The starting design was a nanobody that sat against a mostly looped stretch of a bacterial DUF1667 domain-containing protein. The structures and effects described here are a structural model's predictions, plausible but never measured.

Target sequence: MEDGNVIIKGEVCKRGKEYLKQEFLEPKRILTSTVVVEQSRSKRLPVRTRTGIPKREIFRAMDELSKVKVQPPIKIGDVIIPNFLGTGVDLLASDDIRD

Starting nanobody: QVQLVESGGGPVEAGGSLRLSCAASGRTSSIGAMAWFRQAPGKEREFLSVLVWRTNVASIADSVKGRFTMSRDPAKITVYLQMNGLKPEDTAVYYCAATSNRGASGYQAPSDYDDWGQGTQVTVSS

Predicted complex (target, then binder):
Amino acid sequence: MEDGNVIIKGEVCKRGKEYLKQEFLEPKRILTSTVVVEQSRSKRLPVRTRTGIPKREIFRAMDELSKVKVQPPIKIGDVIIPNFLGTGVDLLASDDIRD
Amino acid sequence: QVQLVESGGGPVEAGGSLRLSCAASGRTSSIGAMAWFRQAPGKEREFLSVLVWRTNVASIADSVKGRFTMSRDPAKITVYLQMNGLKPEDTAVYYCAATSNRGASGYQAPSDYDDWGQGTQVTVSS
């Protein structure tokens, strides 16, 4: 690794260090899961968070999602739960359910 | 295109409760979400809560979580804000808002909403 690329190497090292610090302090992951659909031929709706949520929230998220029930019609991109778990991140439908 | 009429405001003693109502009319089939905001004198409008219409799931702002709850009556196309444990700092004009956007990022900004009520005054005396 490099001197003109020292900026690249330095930038990679700096960005790498910042990334590792952020991951260590508050790692985030996009959550994908499903929720129950009532009164529909489809039994489950795929959902995902709009952006990453703190990894430490994942078990709590799965527990809360087990209690969620939705009804058709639903379109991909619909907000299912705004500000999911108080994270500031919305939970969205990942697929359509028309009936 | 949705008309919104708030009611239920007024004077209340500290520690008391009020339930605000907001009835929607017009093109109500287009409602994606409805929300409550408030504005105290000299301050910006503050987000309080949003209810996603099709899922009936509400989110409440941290500043009032535990004291305020949001609900609806779908037959009347009406949302409610139940306010308990009221404090003098809750004194403000309370606004109902609606948007047709089913997937708006940040339902918490006033700019996310297409339609607004005229507001109802809540005054909490000490």
């Amino acid at each position: 690794m490099e001197d003109g690329n020292v900026i690249i190497k330095g930038e990679v090292c700096k960005r790498g260090k910042e990334y590792l610090k952020q991951e260590f302090l508050e790692p985030k992951r996009i959550l994908t899961s499903t929720v129950v659909v009532e009164q529909s031929r489809s039994k489950r709706l795929p959902v995902r968070t709009r952006t990453g949520i703190p990894k430490r929230e994942i078990f709590r998220a799965m527990d809360e999602l087990s209690k969620v029930k939705v009804q058709p019609p639903i379109k991909i991109g619909d907000v299912i739960i705004p500000n999911f778990l108080g994270t500031g991140v919305d939970l969205l439908a990942s697929d359509d359910i028309r009936d | 295109q949705v008309q919104l009429v708030e009611s239920g405001g007024g004077p209340v003693e500290a520690g008391g409760s009020l339930r605000l109502s907001c009835a929607a009319s017009g093109r109500t089939s287009s409602i994606g979400a409805m929300a409550w905001f408030r504005q105290a004198p000299g301050k910006e409008r503050e987000f309080l809560s949003v209810l996603v219409w099709r899922t009936n799931v509400a989110s409440i702002a941290d500043s009032v979580k535990g004291r305020f709850t949001m609900s609806r009556d779908p037959a009347k196309i009406t949302v409610y804000l139940q306010m308990n444990g009221l404090k003098p700092e809750d004194t403000a004009v309370y606004y109902c808002a609606a948007t047709s956007n089913r997937g708006a990022s940040g339902y918490q900004a006033p700019s996310d909403y297409d339609d607004w009520g005229q507001g109802t005054q809540v005054t909490v005396s000490s």

Residues are numbered sequentially along each chain, not by an antibody scheme. In the binder's CDR2, Val50, Val52 and Ser59 gathered around the target's Pro82, with Val52 also touching target Val79 and Ser59 hydrogen bonding to target Asn83. Binder Val57 leaned on target Ile81. The binder's Arg54 and Thr55 lay against the target's Pro73 and Ile80, respectively, each hydrogen bonding to its partner's backbone.

In CDR3, Arg102 formed a salt bridge with target Asp78 and a backbone-to-backbone hydrogen bond with target Val79. Binder Tyr107 rested on that same valine, and the backbone of binder Gly103 hydrogen bonded to target Arg50. Each candidate was made from the best design so far, called the parent sequence.

The first candidate carried S59N+Y107G, and it would seem that the pair left predicted affinity much lower. The edits replaced the serine beside target Pro82 and Asn83 and removed the ring that had covered target Val79. The variant could not be placed reliably, so its contacts were unknown and neither edit could be singled out.

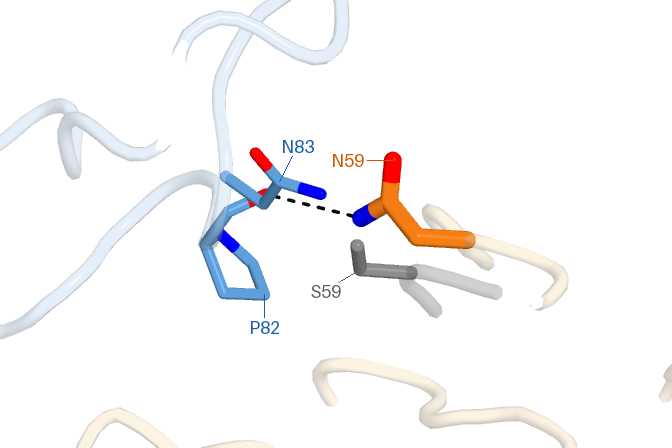
S59N near target Pro82 and Asn83, with the old side chain in gray, the new one in orange and target residues in blue. The close-ups each come from a single predicted structure, whose polar contacts are dashed; the text counts only contacts that most of the models share.

T55E on the binder: predicted binding fell far below that of the parent sequence. Threonine had fitted against target Ile80 and hydrogen bonded to its backbone. No dependable pose emerged for the glutamate variant, but a longer, charged side chain with no hydroxyl to donate a hydrogen bond was plausibly a poor substitute.

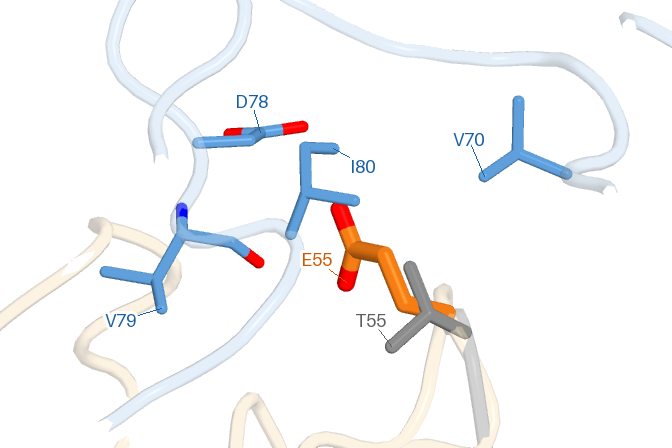
T55E laid onto the earlier design's pose, with target Val70, Asp78, Val79 and Ile80.

By the model's reckoning, the G106M variant was a stronger binder than the parent sequence. Glycine at this CDR3 position had only grazed target Asp90. Methionine lay against target Asn83 and Gly88, and its backbone hydrogen bonded to Asp90. Elsewhere, binder Tyr107 picked up target Pro82, while binder Val52 let go of target Val79. The added side chain probably helped by covering surface that glycine could not reach, and G106M was carried forward.

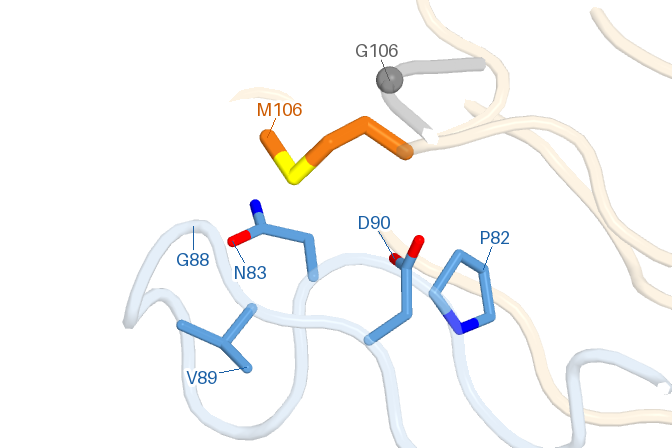
G106M with target Pro82, Asn83, Gly88, Val89 and Asp90.

T55F+S59I, both in CDR2, was a large loss for modelled binding. In the parent sequence, Thr55 touched target Val70 and Ile80 and bonded to the latter's backbone, while Ser59 touched target Pro82. Both edits exchanged a small hydroxyl-bearing residue for a bulkier hydrophobic one. Crowding or the missing hydrogen bond could have been responsible, though there was no trustworthy structure to check.

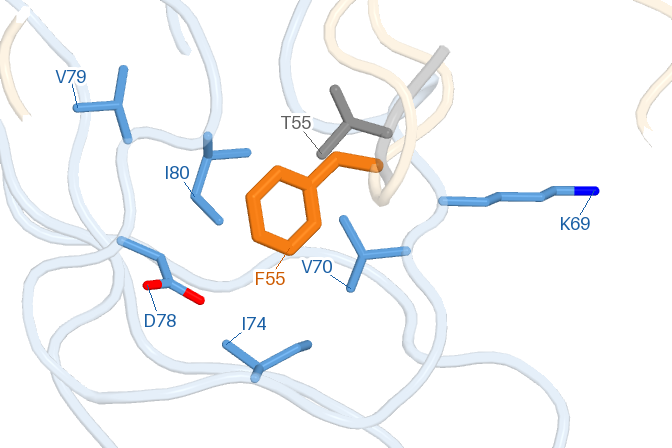
T55F among target residues including Val70, Ile74 and Ile80.

For G103W+A104Y, computed binding to the target was much lower. These small CDR3 residues had made only glancing contact, Gly103 with target Arg50, Gly77 and Val79, and Ala104 with target Arg50, Val79 and Asp90. With aromatic rings at both positions, the binder found no convincing placement. The loop may have lacked room for them, or may have needed small residues to hold its shape.

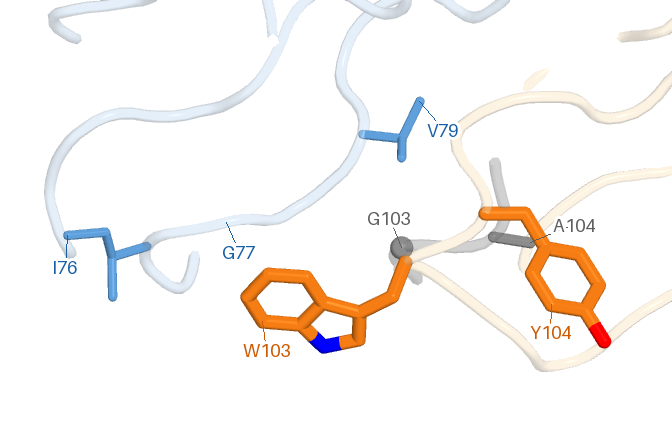
G103W+A104Y beside target Ile76, Gly77 and Val79.

The next candidate, S59D, appeared to leave predicted affinity higher. Where serine had rested on target Pro82, aspartate lay against target Asn83 and hydrogen bonded to it. A carboxylate is a good acceptor for an asparagine's amide hydrogens, and that pairing may have outweighed the loss of contact between binder Tyr107 and target Pro82. S59D joined G106M in the parent sequence.

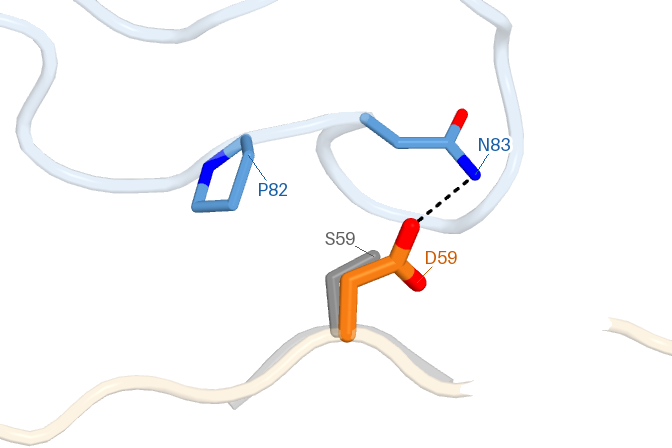
S59D next to target Pro82 and Asn83.

S105G+Y107F in CDR3: expected binding was sharply down against the parent sequence. Little changed at the edited positions. Phenylalanine still covered target Val79, and glycine, like serine, only skimmed target Arg50 and Asp90, now brushing Val79 too. The losses came elsewhere, as binder Val50 left target Pro82 and the backbone of binder Gly103 lost its hydrogen bond to target Arg50. That suggested a shift in how the binder sat, which either edit might have caused.

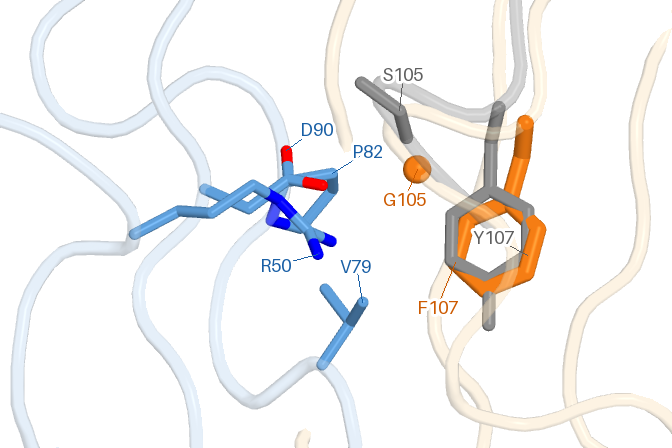
S105G+Y107F with target Arg50, Val79, Pro82 and Asp90.

The model rated the Y107E variant a far weaker binder than the parent sequence. Tyrosine had offered target Val79 a broad, largely nonpolar face. The variant's pose was uncertain, but putting a charge beside that hydrophobic side chain was a likely source of trouble.

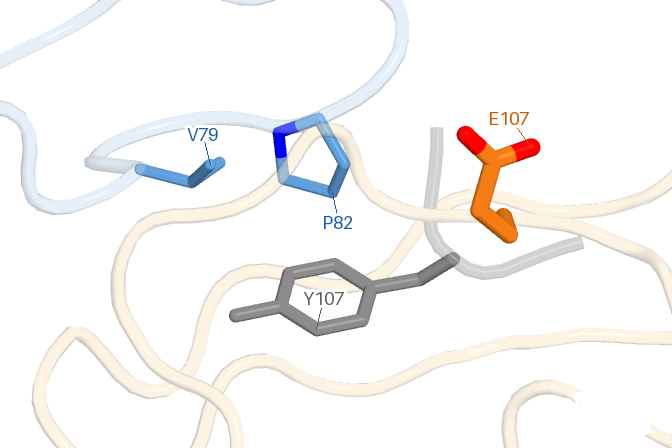
Y107E beside target Val79 and Pro82.

S105G on its own was a heavy loss for predicted binding. The serine's faint contacts with target Arg50 and Asp90 did not explain this, and the variant had no reliable pose. Glycine may have made CDR3 too flexible. The result also meant that S105G could account for the earlier S105G+Y107F drop, leaving the effect of phenylalanine unresolved.

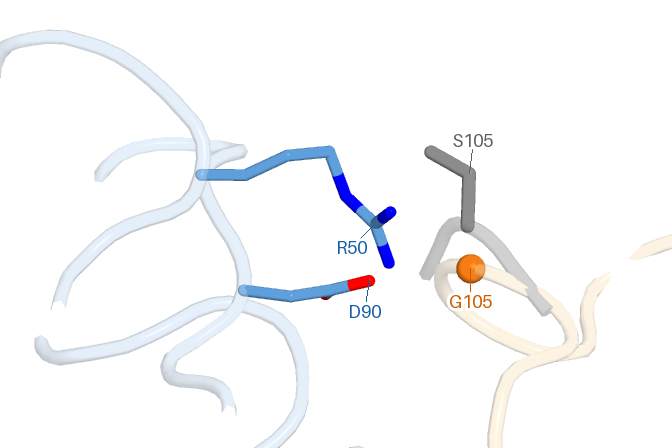
S105G near target Arg50 and Asp90.

For M106N, modelled binding was far lower. Methionine's contacts with target Asn83 and Gly88 disappeared, as did its backbone hydrogen bond to target Asp90, and asparagine made no lasting contact in their place. Binder Tyr107 regained target Pro82, but that did not compensate. A polar amide, which is costly to pull out of water, seemed less able to settle against this patch.

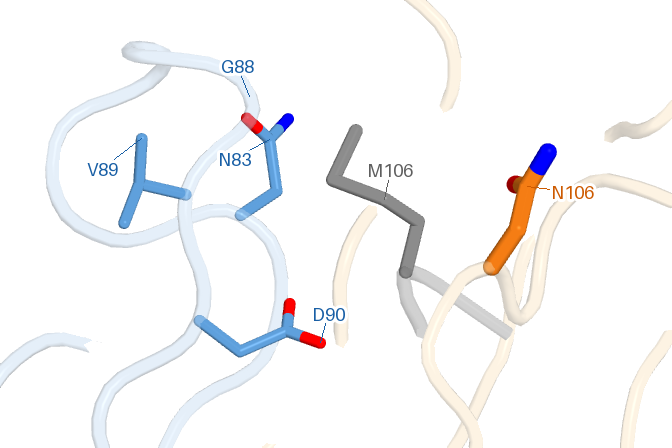
M106N with target Asn83, Gly88, Val89 and Asp90.

It would seem that G32H+R54I raised predicted affinity for the target. In CDR1, Gly32 had made no consistent contact, whereas histidine lay against target Asp78 and hydrogen bonded to the backbone of target Val79. In CDR2, arginine's contact with target Pro73 gave way to isoleucine nestling against target Val70, with a backbone-to-backbone hydrogen bond to target Gln71. Both changes made chemical sense, one bringing another loop into the interface and the other matching hydrophobic side chains. Their contributions could not be separated, and both entered the parent sequence.

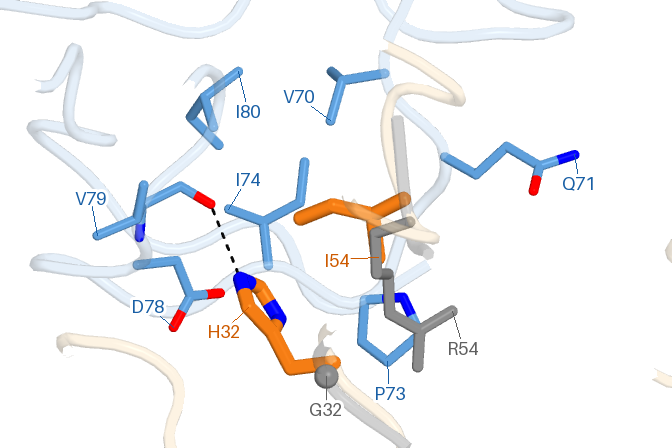
G32H+R54I with target residues including Val70, Gln71, Pro73, Asp78 and Val79.

Y107K on the binder: computed binding dropped steeply from the parent sequence. Tyrosine's contact with target Val79 was gone, and lysine found no stable partner. Since a negative and a positive residue had now both fared badly here, the likelier problem was trading a ring for a charged chain, whatever its sign.

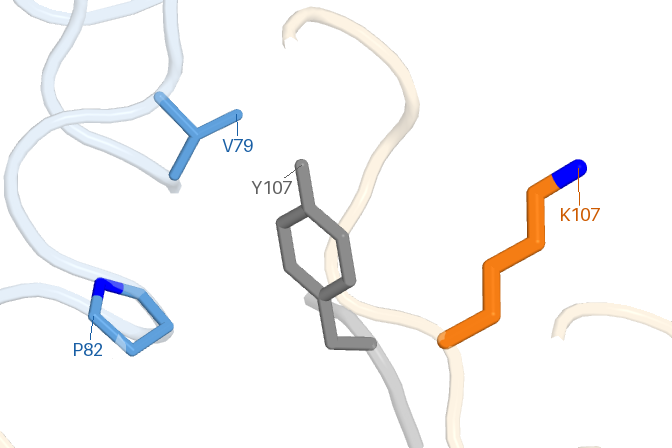
Y107K beside target Val79 and Pro82.

By the model's estimate, V52T+D59G made a weaker binder than the parent sequence. Threonine kept valine's contact with target Pro82, and also touched target Ile80 and bonded to its backbone. Glycine gave up aspartate's hold on target Asn83. Their neighbors adjusted too: binder Ile54 gained target Ile74 and Ile80, while binder Thr55 left target Val70 and moved its hydrogen bond from the backbone of target Ile80 to that of Lys69. The new contacts apparently did not repay the lost ones, though the cost could not be pinned on one edit.

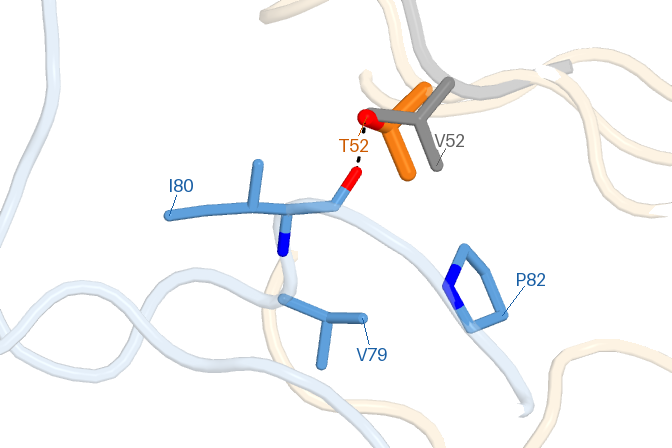
V52T with target Val79, Ile80 and Pro82.

M106V was roughly binding-neutral in the prediction. Valine reproduced methionine's contacts with target Asn83 and Gly88 and kept the backbone hydrogen bond to target Asp90. Set beside the poorer results for glycine and asparagine, this suggested that a nonpolar side chain mattered more than its length. The parent sequence kept methionine.

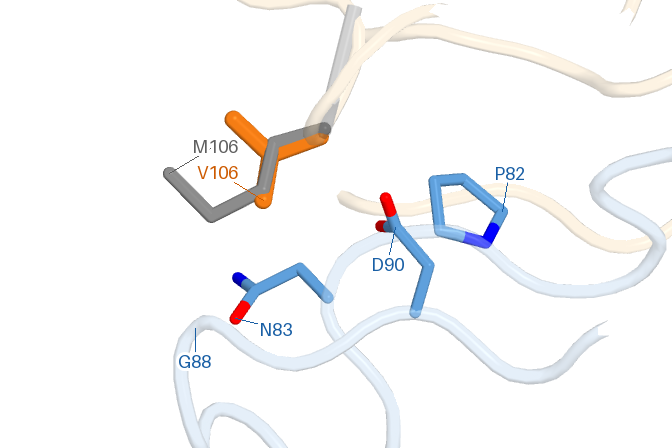
M106V with target Pro82, Asn83, Gly88 and Asp90.

For T55R, expected binding to the target was much lower. Threonine had been tucked among target Val68, Val70 and Ile80, hydrogen bonded to the Ile80 backbone. Arginine merely brushed target Pro72 and Pro73. Although binder Ile54 gained target Ile80, binder Val57 lost target Ile81 and binder Asp59 lost target Asn83. As with glutamate, a long, charged side chain probably did not fit this hydrophobic niche, and here the disturbance spread along CDR2.

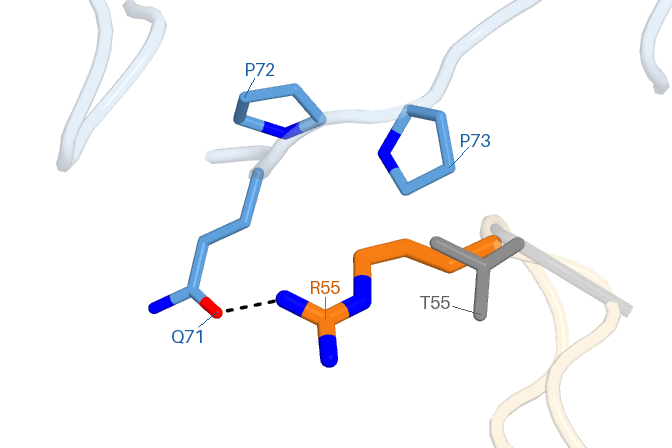
T55R, with the old binder laid onto the new pose, near target Gln71, Pro72 and Pro73.

The I54F candidate appeared to leave modelled affinity far lower. Isoleucine had pressed against target Val70 while its backbone bonded to that of target Gln71. Phenylalanine hardly reached Val70 and lost the hydrogen bond. Being hydrophobic was evidently not enough, perhaps because the rigid ring kept the two backbones apart.

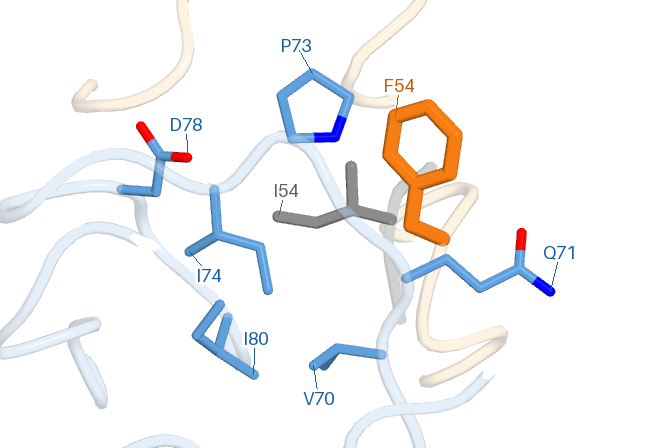
I54F among target residues including Val70, Gln71, Ile74 and Ile80.

The best design overall carried G32H+R54I+S59D+M106 methionine from the G106M edit, had a confidently modelled interface, and was predicted to bind far better than the starting nanobody.

Final sequence: QVQLVESGGGPVEAGGSLRLSCAASGRTSSIHAMAWFRQAPGKEREFLSVLVWITNVADIADSVKGRFTMSRDPAKITVYLQMNGLKPEDTAVYYCAATSNRGASMYQAPSDYDDWGQGTQVTVSS

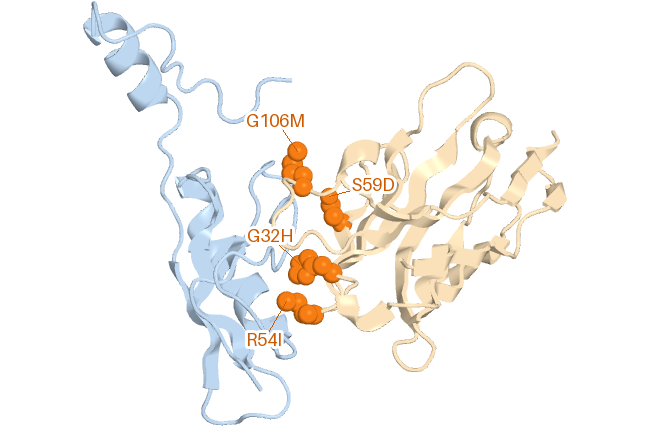
The whole final complex, with the target in pale blue, the binder in pale orange and the side chains that differ from the start as orange spheres.

Taken together, the predictions favored a binder that covered the target's hydrophobic side chains while hydrogen bonding to the backbone beside them. The target stretch from Asp78 to Asn83 was central. The binder's His32 and Arg102 met target Asp78 and the Val79 backbone, its Val50, Val52 and Val57 covered target Ile81 and Pro82, and its Asp59 supplied a hydrogen bond partner for target Asn83.

On the binder, position 55 did best with threonine, small enough to sit among target Val68, Val70 and Ile80 and able to bond to backbone. Position 54 suited isoleucine, though its gain was only seen alongside His32. Position 106 favored a nonpolar residue, either methionine or valine, and position 107 favored the tyrosine ring over target Val79.

The predictions argued against charged residues at binder positions 55 and 107, phenylalanine at 54, asparagine at 106 and large aromatics at 103 and 104 together. They also argued against glycine at 105, where serine seemed to matter despite scarcely touching the target.